Substitutions in an antibody Fv modelled against a UPF0301 protein

The target was the UPF0301 protein AMK74_04885 from Nitrospirota.

Target sequence: MNNIDIGNLTNTFLIAVPGLRDPSFARSVVLICDHSKDGAFGLVINRLLLSSFIPLSSSFDIKECKIDIPVYYGGPVKPEQGYVLFASRHDYYPSIKIHDNLILTTAKEILTDISIGKGPEKFLFILGFSGWAPGQLERELMEDSWLIAPSDNRIIFDTPVNERWTATADLIGVDLKRVICRRGSV

Starting Fv, numbered sequentially along each chain: VH: EVQLVESGGGLIQPGGSLRLSCSASEFSLDDYLMTWVRQAPGKGLEWVSIIDEYGVTDYADSVKGRFSISRDDSRNTLYLQMNSLRAEDTAVYYCARATPSDYGYIGYSAFDIWGQGTMVTVSS VL: QSALTQPPSASGSPGQSVTISCTGTRSDVGLLNFVSWYQQHPGKAPKLIISEVSKRPSGVPARFSGSKSGNRASLTVSGLQTEDEADYYCSSFVVDKFHWVFGTGTKVTVL

This is the structural model for those sequences.
Amino acid sequence: MNNIDIGNLTNTFLIAVPGLRDPSFARSVVLICDHSKDGAFGLVINRLLLSSFIPLSSSFDIKECKIDIPVYYGGPVKPEQGYVLFASRHDYYPSIKIHDNLILTTAKEILTDISIGKGPEKFLFILGFSGWAPGQLERELMEDSWLIAPSDNRIIFDTPVNERWTATADLIGVDLKRVICRRGSV
Amino acid sequence: EVQLVESGGGLIQPGGSLRLSCSASEFSLDDYLMTWVRQAPGKGLEWVSIIDEYGVTDYADSVKGRFSISRDDSRNTLYLQMNSLRAEDTAVYYCARATPSDYGYIGYSAFDIWGQGTMVTVSS
Amino acid sequence: QSALTQPPSASGSPGQSVTISCTGTRSDVGLLNFVSWYQQHPGKAPKLIISEVSKRPSGVPARFSGSKSGNRASLTVSGLQTEDEADYYCSSFVVDKFHWVFGTGTKVTVL
């Protein structure tokens, strides 16, 4: 395992171990979008809320855009707050650059642009987020609740949702069926 | 035919112990989340316990600490060890298999295969 | 863990429609699409008839349909037949508990 800066896990995946029983995170893959001494902000990328176009109360008015897109569950905090995670060099404000080819925005116009063919081709629409208080993520890592993997845009955008948990474990050579009996270094 | 068959039910006194078995045919238990569901006479269905394909278990509050779910993959058999039995544990006990969901990895959408049940009566 | 609320009974004549409600909370019925429905004839094991709110497993007649609005799911049996007389239970996965919960059950009588 490379040396991981536990104080800054921005642009990594957290992989829930099979024994993690928290209902918000059981068998989840979380992309850490921001991590500092002030806490962490992440988005679950492998849990769908809706498989079809359905009106939701959110900061994005998805029904107005009239596109049939999957809706992801990003975490339990502010379940009405929408985010778009995308993989191209489009300018939207406000946004967070997770890395050069992975950007997170709350700008409403991104869905309008997508609906008319002018937006990014690779994106996830996500409701809610995952938050950690200062020191909380570091403590959970010491308790062995999570495995850590580098982020991979193919897993975020190209891997089927129900395969992402095992696919991220495969990135680091981990067989999840063996984790409960042996934690080990990854 | 895909099938689940429960056994091991019977009459037991309060405070006693009993182990239920559930044999699976034509599928491997270790590929699925398996559950126990019970039904008291004249009453509705009550979820009791699960074991998933990774060996993670959980229990309803009413049985936590008294019941233990397990499986033996070599015998393709699910077990429910019931200790410190009470009169309110009297029920038909079903085992069932969960169907994976398309909605994400937590995703067990429903119980698609059920056994015929085994009756447990707790009475003095 | 609270049971999901169902009416204790419902009835209809052959050929009519019967709708059964299943009411819960945001965390069990409302937020995610994990509601399922089971039919149980007397003395028999439950049988899955609807999964994921509205999906029918292979072999389940098209007269069974499911829907959801807010914290309330519904099962509709259209074109009611004598063999539809049974108990019906809804169930859901509870997001914040990692548990399953069943409804209180509805006895459907065909008149």

Every structure and outcome here was computed, so each verdict is a prediction and not an assay result.

The first candidate combined heavy-chain Y103D with light-chain L32W, and predicted binding was improved. Y103 had only grazed target R47 and L48, and neither its replacement nor the old L32 made steady contact. The large tryptophan ring, however, reached target F53, plausibly adding nonpolar contact. The pose shifted, and heavy-chain Y105 lost its packing against target R27. Both substitutions entered the parent sequence, the design on which the next candidate was built.

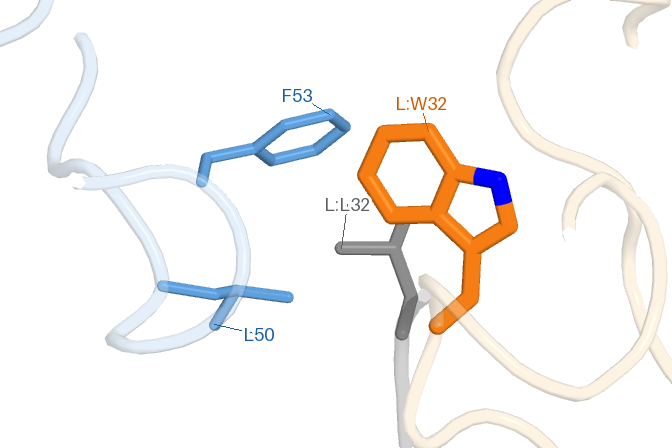
Light-chain L32W near target L50 and F53, with the old binder overlaid on the new pose, the old side chain gray, the new one orange and target residues blue. Throughout, dashed lines are the polar contacts of just the one model drawn; only those that persist from model to model count as bonds in the text.

With heavy-chain D30N, D52A and Y108H, predicted affinity was far lower, and the parent was kept. No reliable complex emerged. In the parent, the D30 backbone had hydrogen-bonded to target K177, while D52 formed a salt bridge and Y108 a hydrogen bond with target R27. Alanine cannot pair with an arginine, so weaker support for R27 was a likely cause.

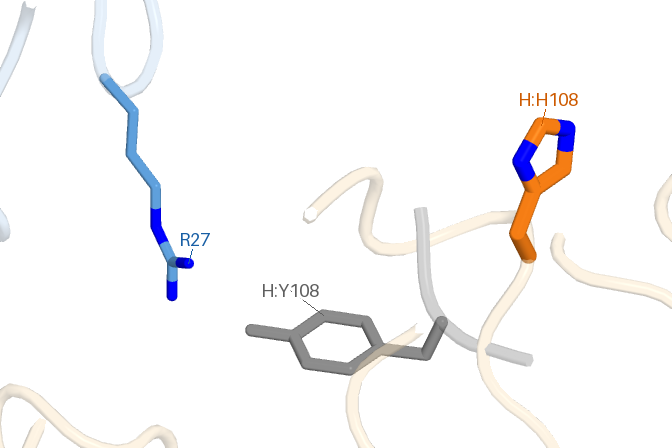
Heavy-chain Y108H near target R27, overlaid on the parent's pose.

Heavy-chain I106P with light-chain F98M was expected to enhance affinity, and both were carried forward. Proline gave up the isoleucine's faint contact with target R47. In CDR-L3, the phenylalanine had only brushed target R27, whereas methionine lay against target R21 and A26. Its flexible chain may have fitted this surface better, although proline could also have helped by stiffening CDR-H3.

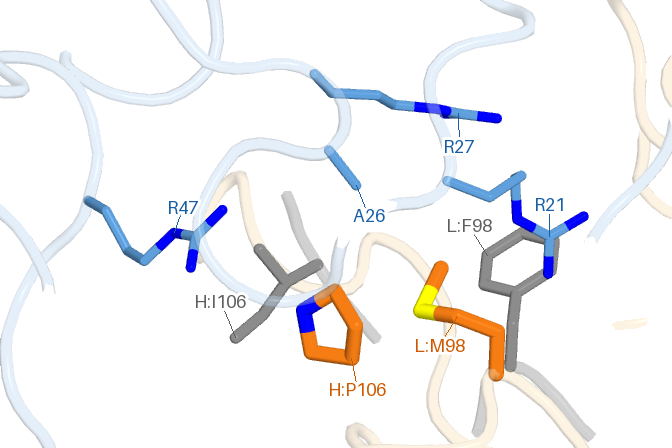
Light-chain F98M and heavy-chain I106P with target R21, A26, R27 and R47.

Predicted binding was essentially unchanged by heavy-chain D103T and G104Q, so the parent stood. Marginal contacts with target N46, V161 and N162 gave way to an equally marginal one between Q104 and target L50. In a shifted pose, heavy-chain Y105 left target R47, settled against target R27 and N46, and hydrogen-bonded to the R27 backbone. The gains and losses apparently balanced.

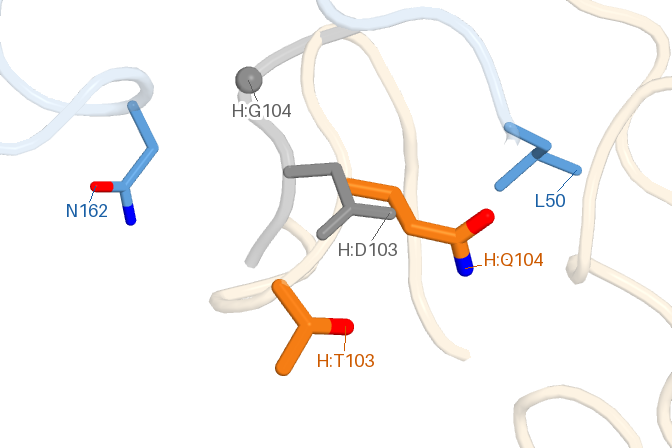
Heavy-chain D103T and G104Q with target L50 and N162.

Heavy-chain V56Q and light-chain W32I were predicted to destabilize the complex and were dropped. In CDR-H2, valine had rested on target P18 and R21; the longer, polar glutamine kept P18 but exchanged R21 for G19. W32 had no steady contact in this parent, and isoleucine only skimmed target L50 and F53, so the contacts pointed more clearly to position 56.

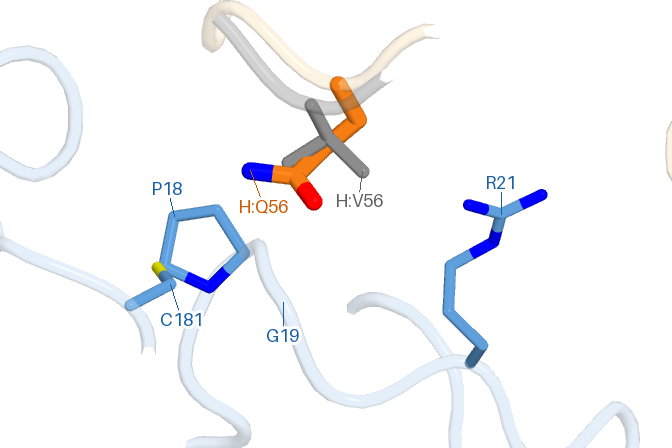
Heavy-chain V56Q with target P18, G19 and R21.

The pairing of heavy-chain T57S with light-chain M98Y lowered predicted affinity and was not retained. Serine made slight contact with target R21 and R183, where threonine had made no steady contact. Tyrosine kept the methionine's contact with target R21 but lost A26, perhaps because a rigid ring could not follow the surface as closely.

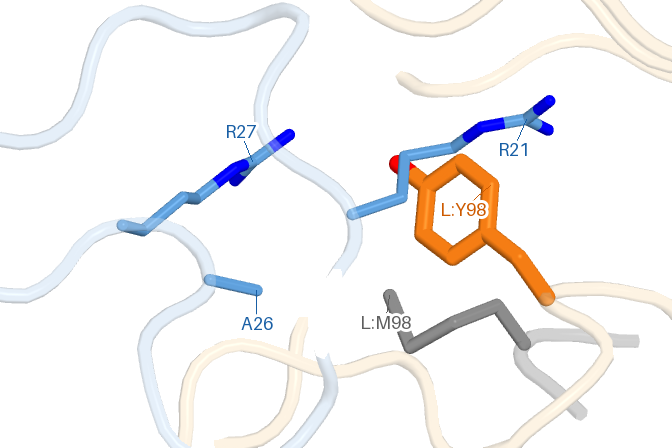
Light-chain M98Y with target R21, A26 and R27.

A candidate carrying heavy-chain D30S and D52G and light-chain G30A was expected to reduce affinity sharply and was discarded. It yielded no dependable pose. Light-chain G30 had made no steady contact, and heavy-chain D30 had bonded to target K177 through its backbone, which serine could in principle also do. Loss of the D52 salt bridge to target R27 was again the leading suspect, though D30 had changed both times.

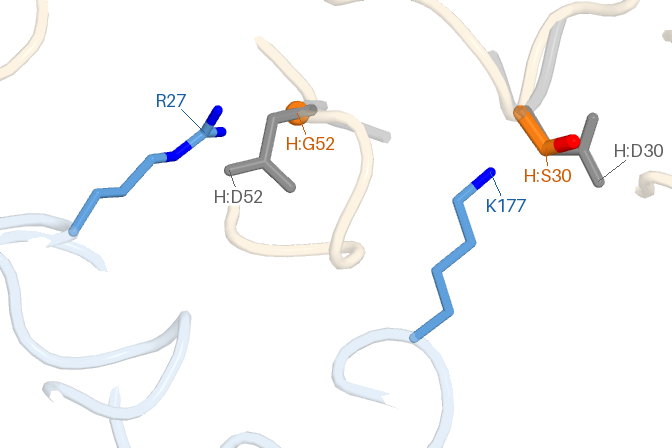
Heavy-chain D30S and D52G with target R27 and K177, overlaid on the parent's pose.

Predicted binding was reduced by heavy-chain Y54H and Y108S, leaving the parent in place. Y54 had nestled among target P18, R27, W165, L176 and K177, and the smaller histidine retained all but R27. Serine lost both the hydrogen bond and the packing that Y108 had offered that same arginine. Light-chain M98 also came away from target R21. Shorter side chains seemed to leave R27 poorly enclosed.

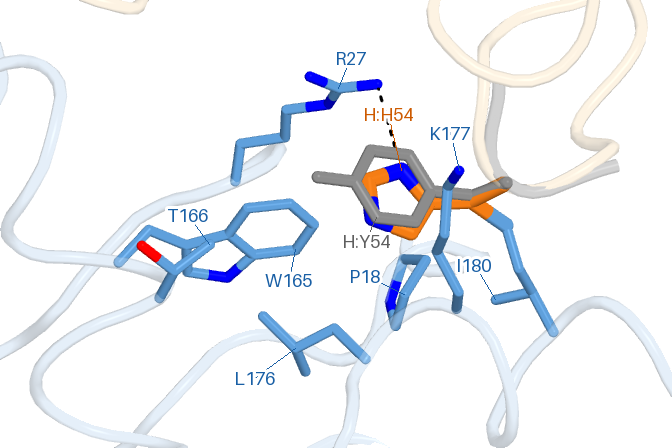
Heavy-chain Y54H with target P18, R27, W165, L176 and K177.

Heavy-chain D58L together with light-chain M98T gave lower predicted affinity, and neither was kept. Uncharged leucine reduced a salt bridge with target R21 to a glancing contact, while the short threonine touched target P23 instead of R21 and A26. Heavy-chain Y105 picked up target A26, but this apparently did not compensate for R21 losing both an ionic and a nonpolar partner.

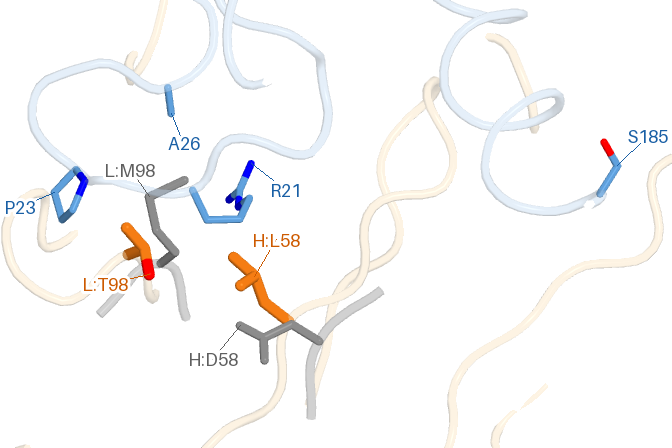
Light-chain M98T and heavy-chain D58L with target R21, P23 and A26.

Heavy-chain S28T and L33G with light-chain L31Y were predicted to stabilize the complex, and all three joined the parent sequence. Neither CDR-H1 position touched the target steadily before or after. In CDR-L1, leucine had just reached target L50, whereas tyrosine packed against target L49. In the new parent, light-chain W32 also lay against target R47, L49 and Y73. The adjacent rings plausibly covered this largely nonpolar patch well, although indirect heavy-chain effects could not be excluded.

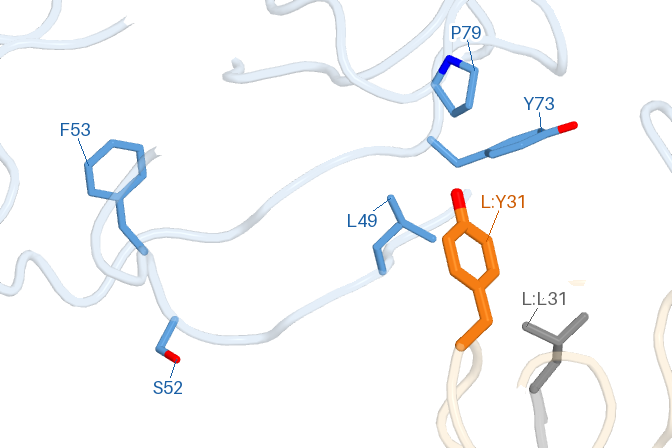
Light-chain L31Y with target L49, F53, Y73 and P79.

For heavy-chain Y54N and Y108I, predicted affinity was much lower, and the parent was retained. The complex could not be modelled with confidence. Asparagine is small and polar, probably a poor replacement for a ring lying against target P18, W165 and L176. Isoleucine has no group that could reproduce the hydrogen bond from Y108 to target R27.

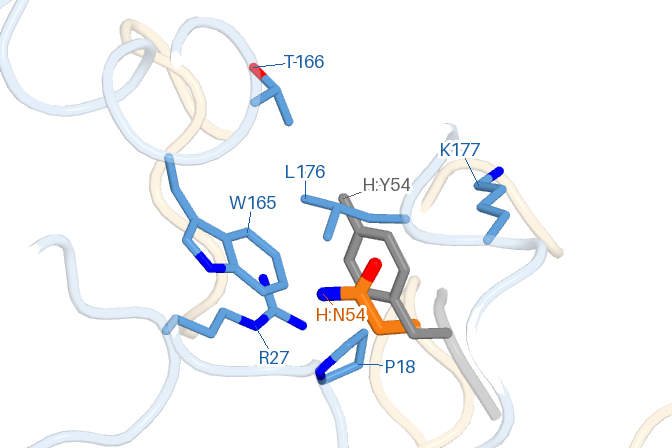
Heavy-chain Y54N with target P18, R27, W165, L176 and K177, overlaid on the parent's pose.

Heavy-chain Y105E and light-chain W32L greatly reduced predicted binding and were set aside. Glutamate gained a salt bridge to target R47 but lost the tyrosine's contact with target A26. Leucine surrendered the tryptophan's packing on target R47, L49 and Y73 and only grazed L50. Light-chain Y31 lost target L49 as well, heavy-chain E53 left target K177, and heavy-chain K64 approached the like-charged target R21. The new ion pair, even with added packing by heavy-chain P106, seemed a poor exchange for the aromatic contacts.

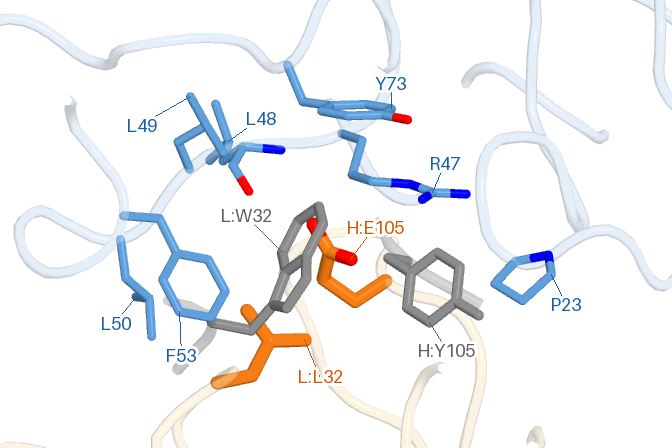
Heavy-chain Y105E and light-chain W32L with target R47, L49, L50 and Y73.

The combination of heavy-chain D103Y and P106D with light-chain M98I was expected to reduce affinity and was not adopted. Position 103 kept its packing and backbone hydrogen bond with target L48. D106 lay against target R27 but formed no salt bridge and lost the proline's backbone hydrogen bond to it. Isoleucine held target P23 but not R21 or A26, which the unbranched methionine had also reached. Either loss could have mattered.

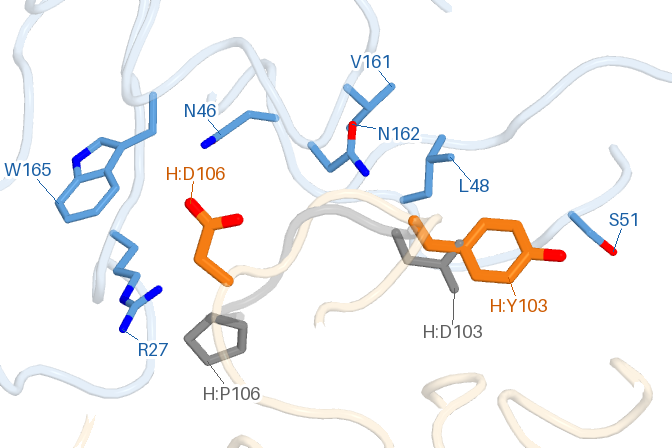
Heavy-chain D103Y and P106D with target R27, N46 and L48.

Predicted affinity fell steeply with heavy-chain D30E and Y54M and light-chain W32V, so the parent remained. E30 added a salt bridge to target K177, but in the shifted pose heavy-chain D31 lost its own and E53 lost its packing there. Target R27 lost contact with position 54 and its hydrogen bond from heavy-chain Y108. Valine only brushed target L50 and F53. Heavy-chain P106 gained packing on target A26 and R47, but removing two large rings probably outweighed it.

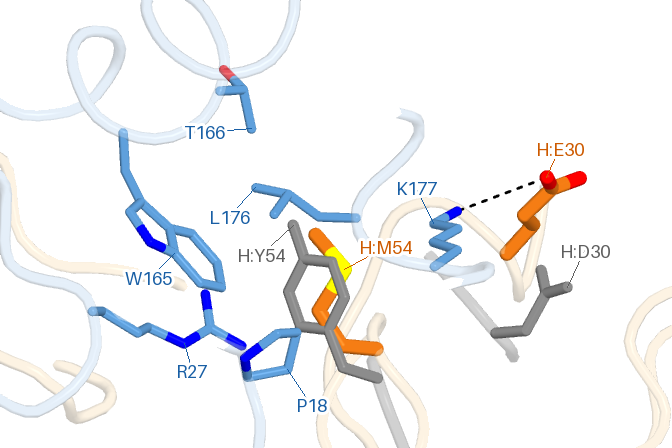
Heavy-chain Y54M and D30E with target P18, R27, W165, L176 and K177.

Heavy-chain Y54F, D102E and P106Y were predicted to destabilize the complex and were left out. Phenylalanine preserved the packing of Y54, and position 102 remained marginal, near target N162. Y106 packed against target A26 and R27 but lacked the proline's backbone hydrogen bond to R27. That bond had also vanished with aspartate, suggesting that proline held a useful loop shape, though the missing Y54 hydroxyl might have contributed.

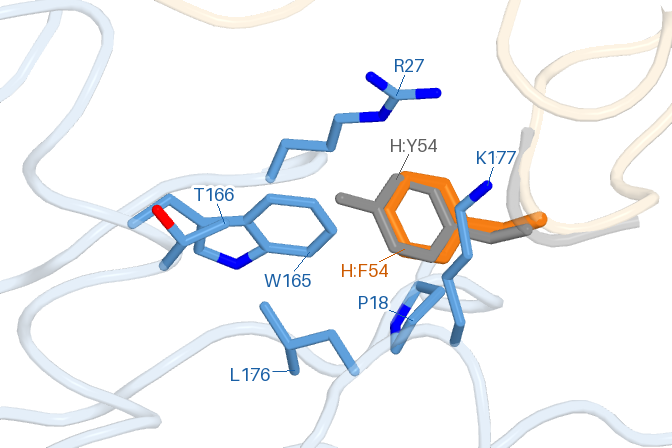
Heavy-chain Y54F with target P18, R27, W165, L176 and K177.

With heavy-chain T57I and light-chain V94D, predicted affinity was higher, and both were kept. Neither old residue had touched the target steadily. Isoleucine made only slight contact with target R183, and aspartate made no steady contact, so the contacts did not explain the gain.

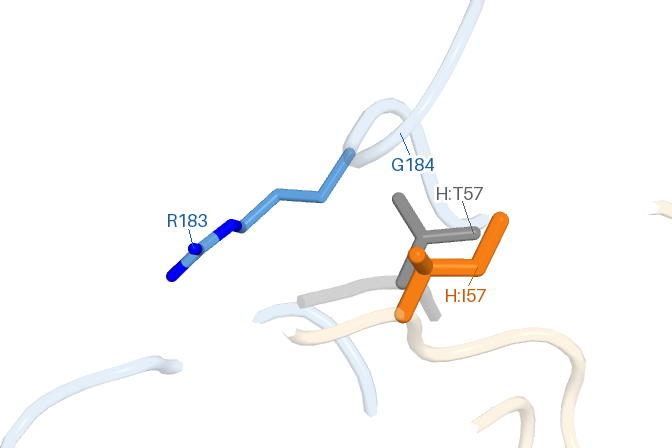
Heavy-chain T57I with target R183 and G184.

This candidate was the best overall, with a confidently modelled interface and far higher predicted affinity than the starting Fv. It carried heavy-chain S28T, L33G, T57I, Y103D and I106P, and light-chain L31Y, L32W, V94D and F98M.

Final sequence: VH: EVQLVESGGGLIQPGGSLRLSCSASEFTLDDYGMTWVRQAPGKGLEWVSIIDEYGVIDYADSVKGRFSISRDDSRNTLYLQMNSLRAEDTAVYYCARATPSDDGYPGYSAFDIWGQGTMVTVSS VL: QSALTQPPSASGSPGQSVTISCTGTRSDVGYWNFVSWYQQHPGKAPKLIISEVSKRPSGVPARFSGSKSGNRASLTVSGLQTEDEADYYCSSFDVDKMHWVFGTGTKVTVL

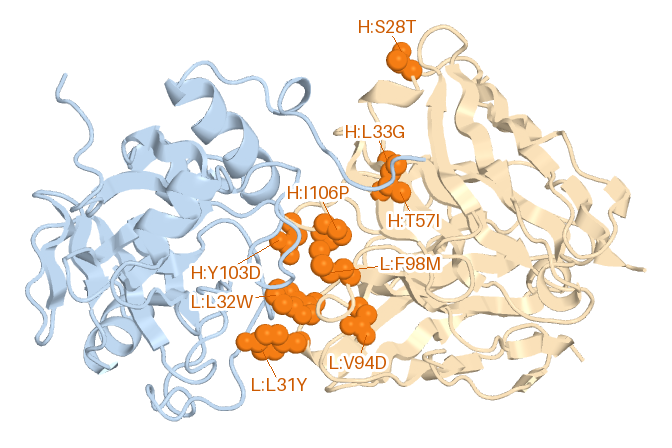
The final complex, with the target pale blue, the binder pale orange and side chains that differ from the start as orange spheres.

The predictions favored a binder that met the target's basic residues with carboxylates: heavy-chain D52 and E53 for target R27, D58 for target R21 and D31 for target K177. They favored large rings beside these charges, with heavy-chain Y54 against target P18, W165 and L176, heavy-chain Y105 against target A26, R27 and R47, and light-chain Y31 and W32 over the patch around target L49. Compact heavy-chain V56 and flexible light-chain M98 suited the surface around target R21, while heavy-chain P106 offered target R27 a backbone hydrogen bond. Heavy-chain Y108 also appeared worth keeping, although it had no steady contact in the final model.

Since substitutions were always made together, these preferences remained inferences. The changes to avoid, on these predictions, were removing the charge at heavy-chain D52 or D58, shrinking heavy-chain Y54 or light-chain W32, replacing heavy-chain P106 or light-chain M98, and accepting a new salt bridge at the cost of aromatic packing.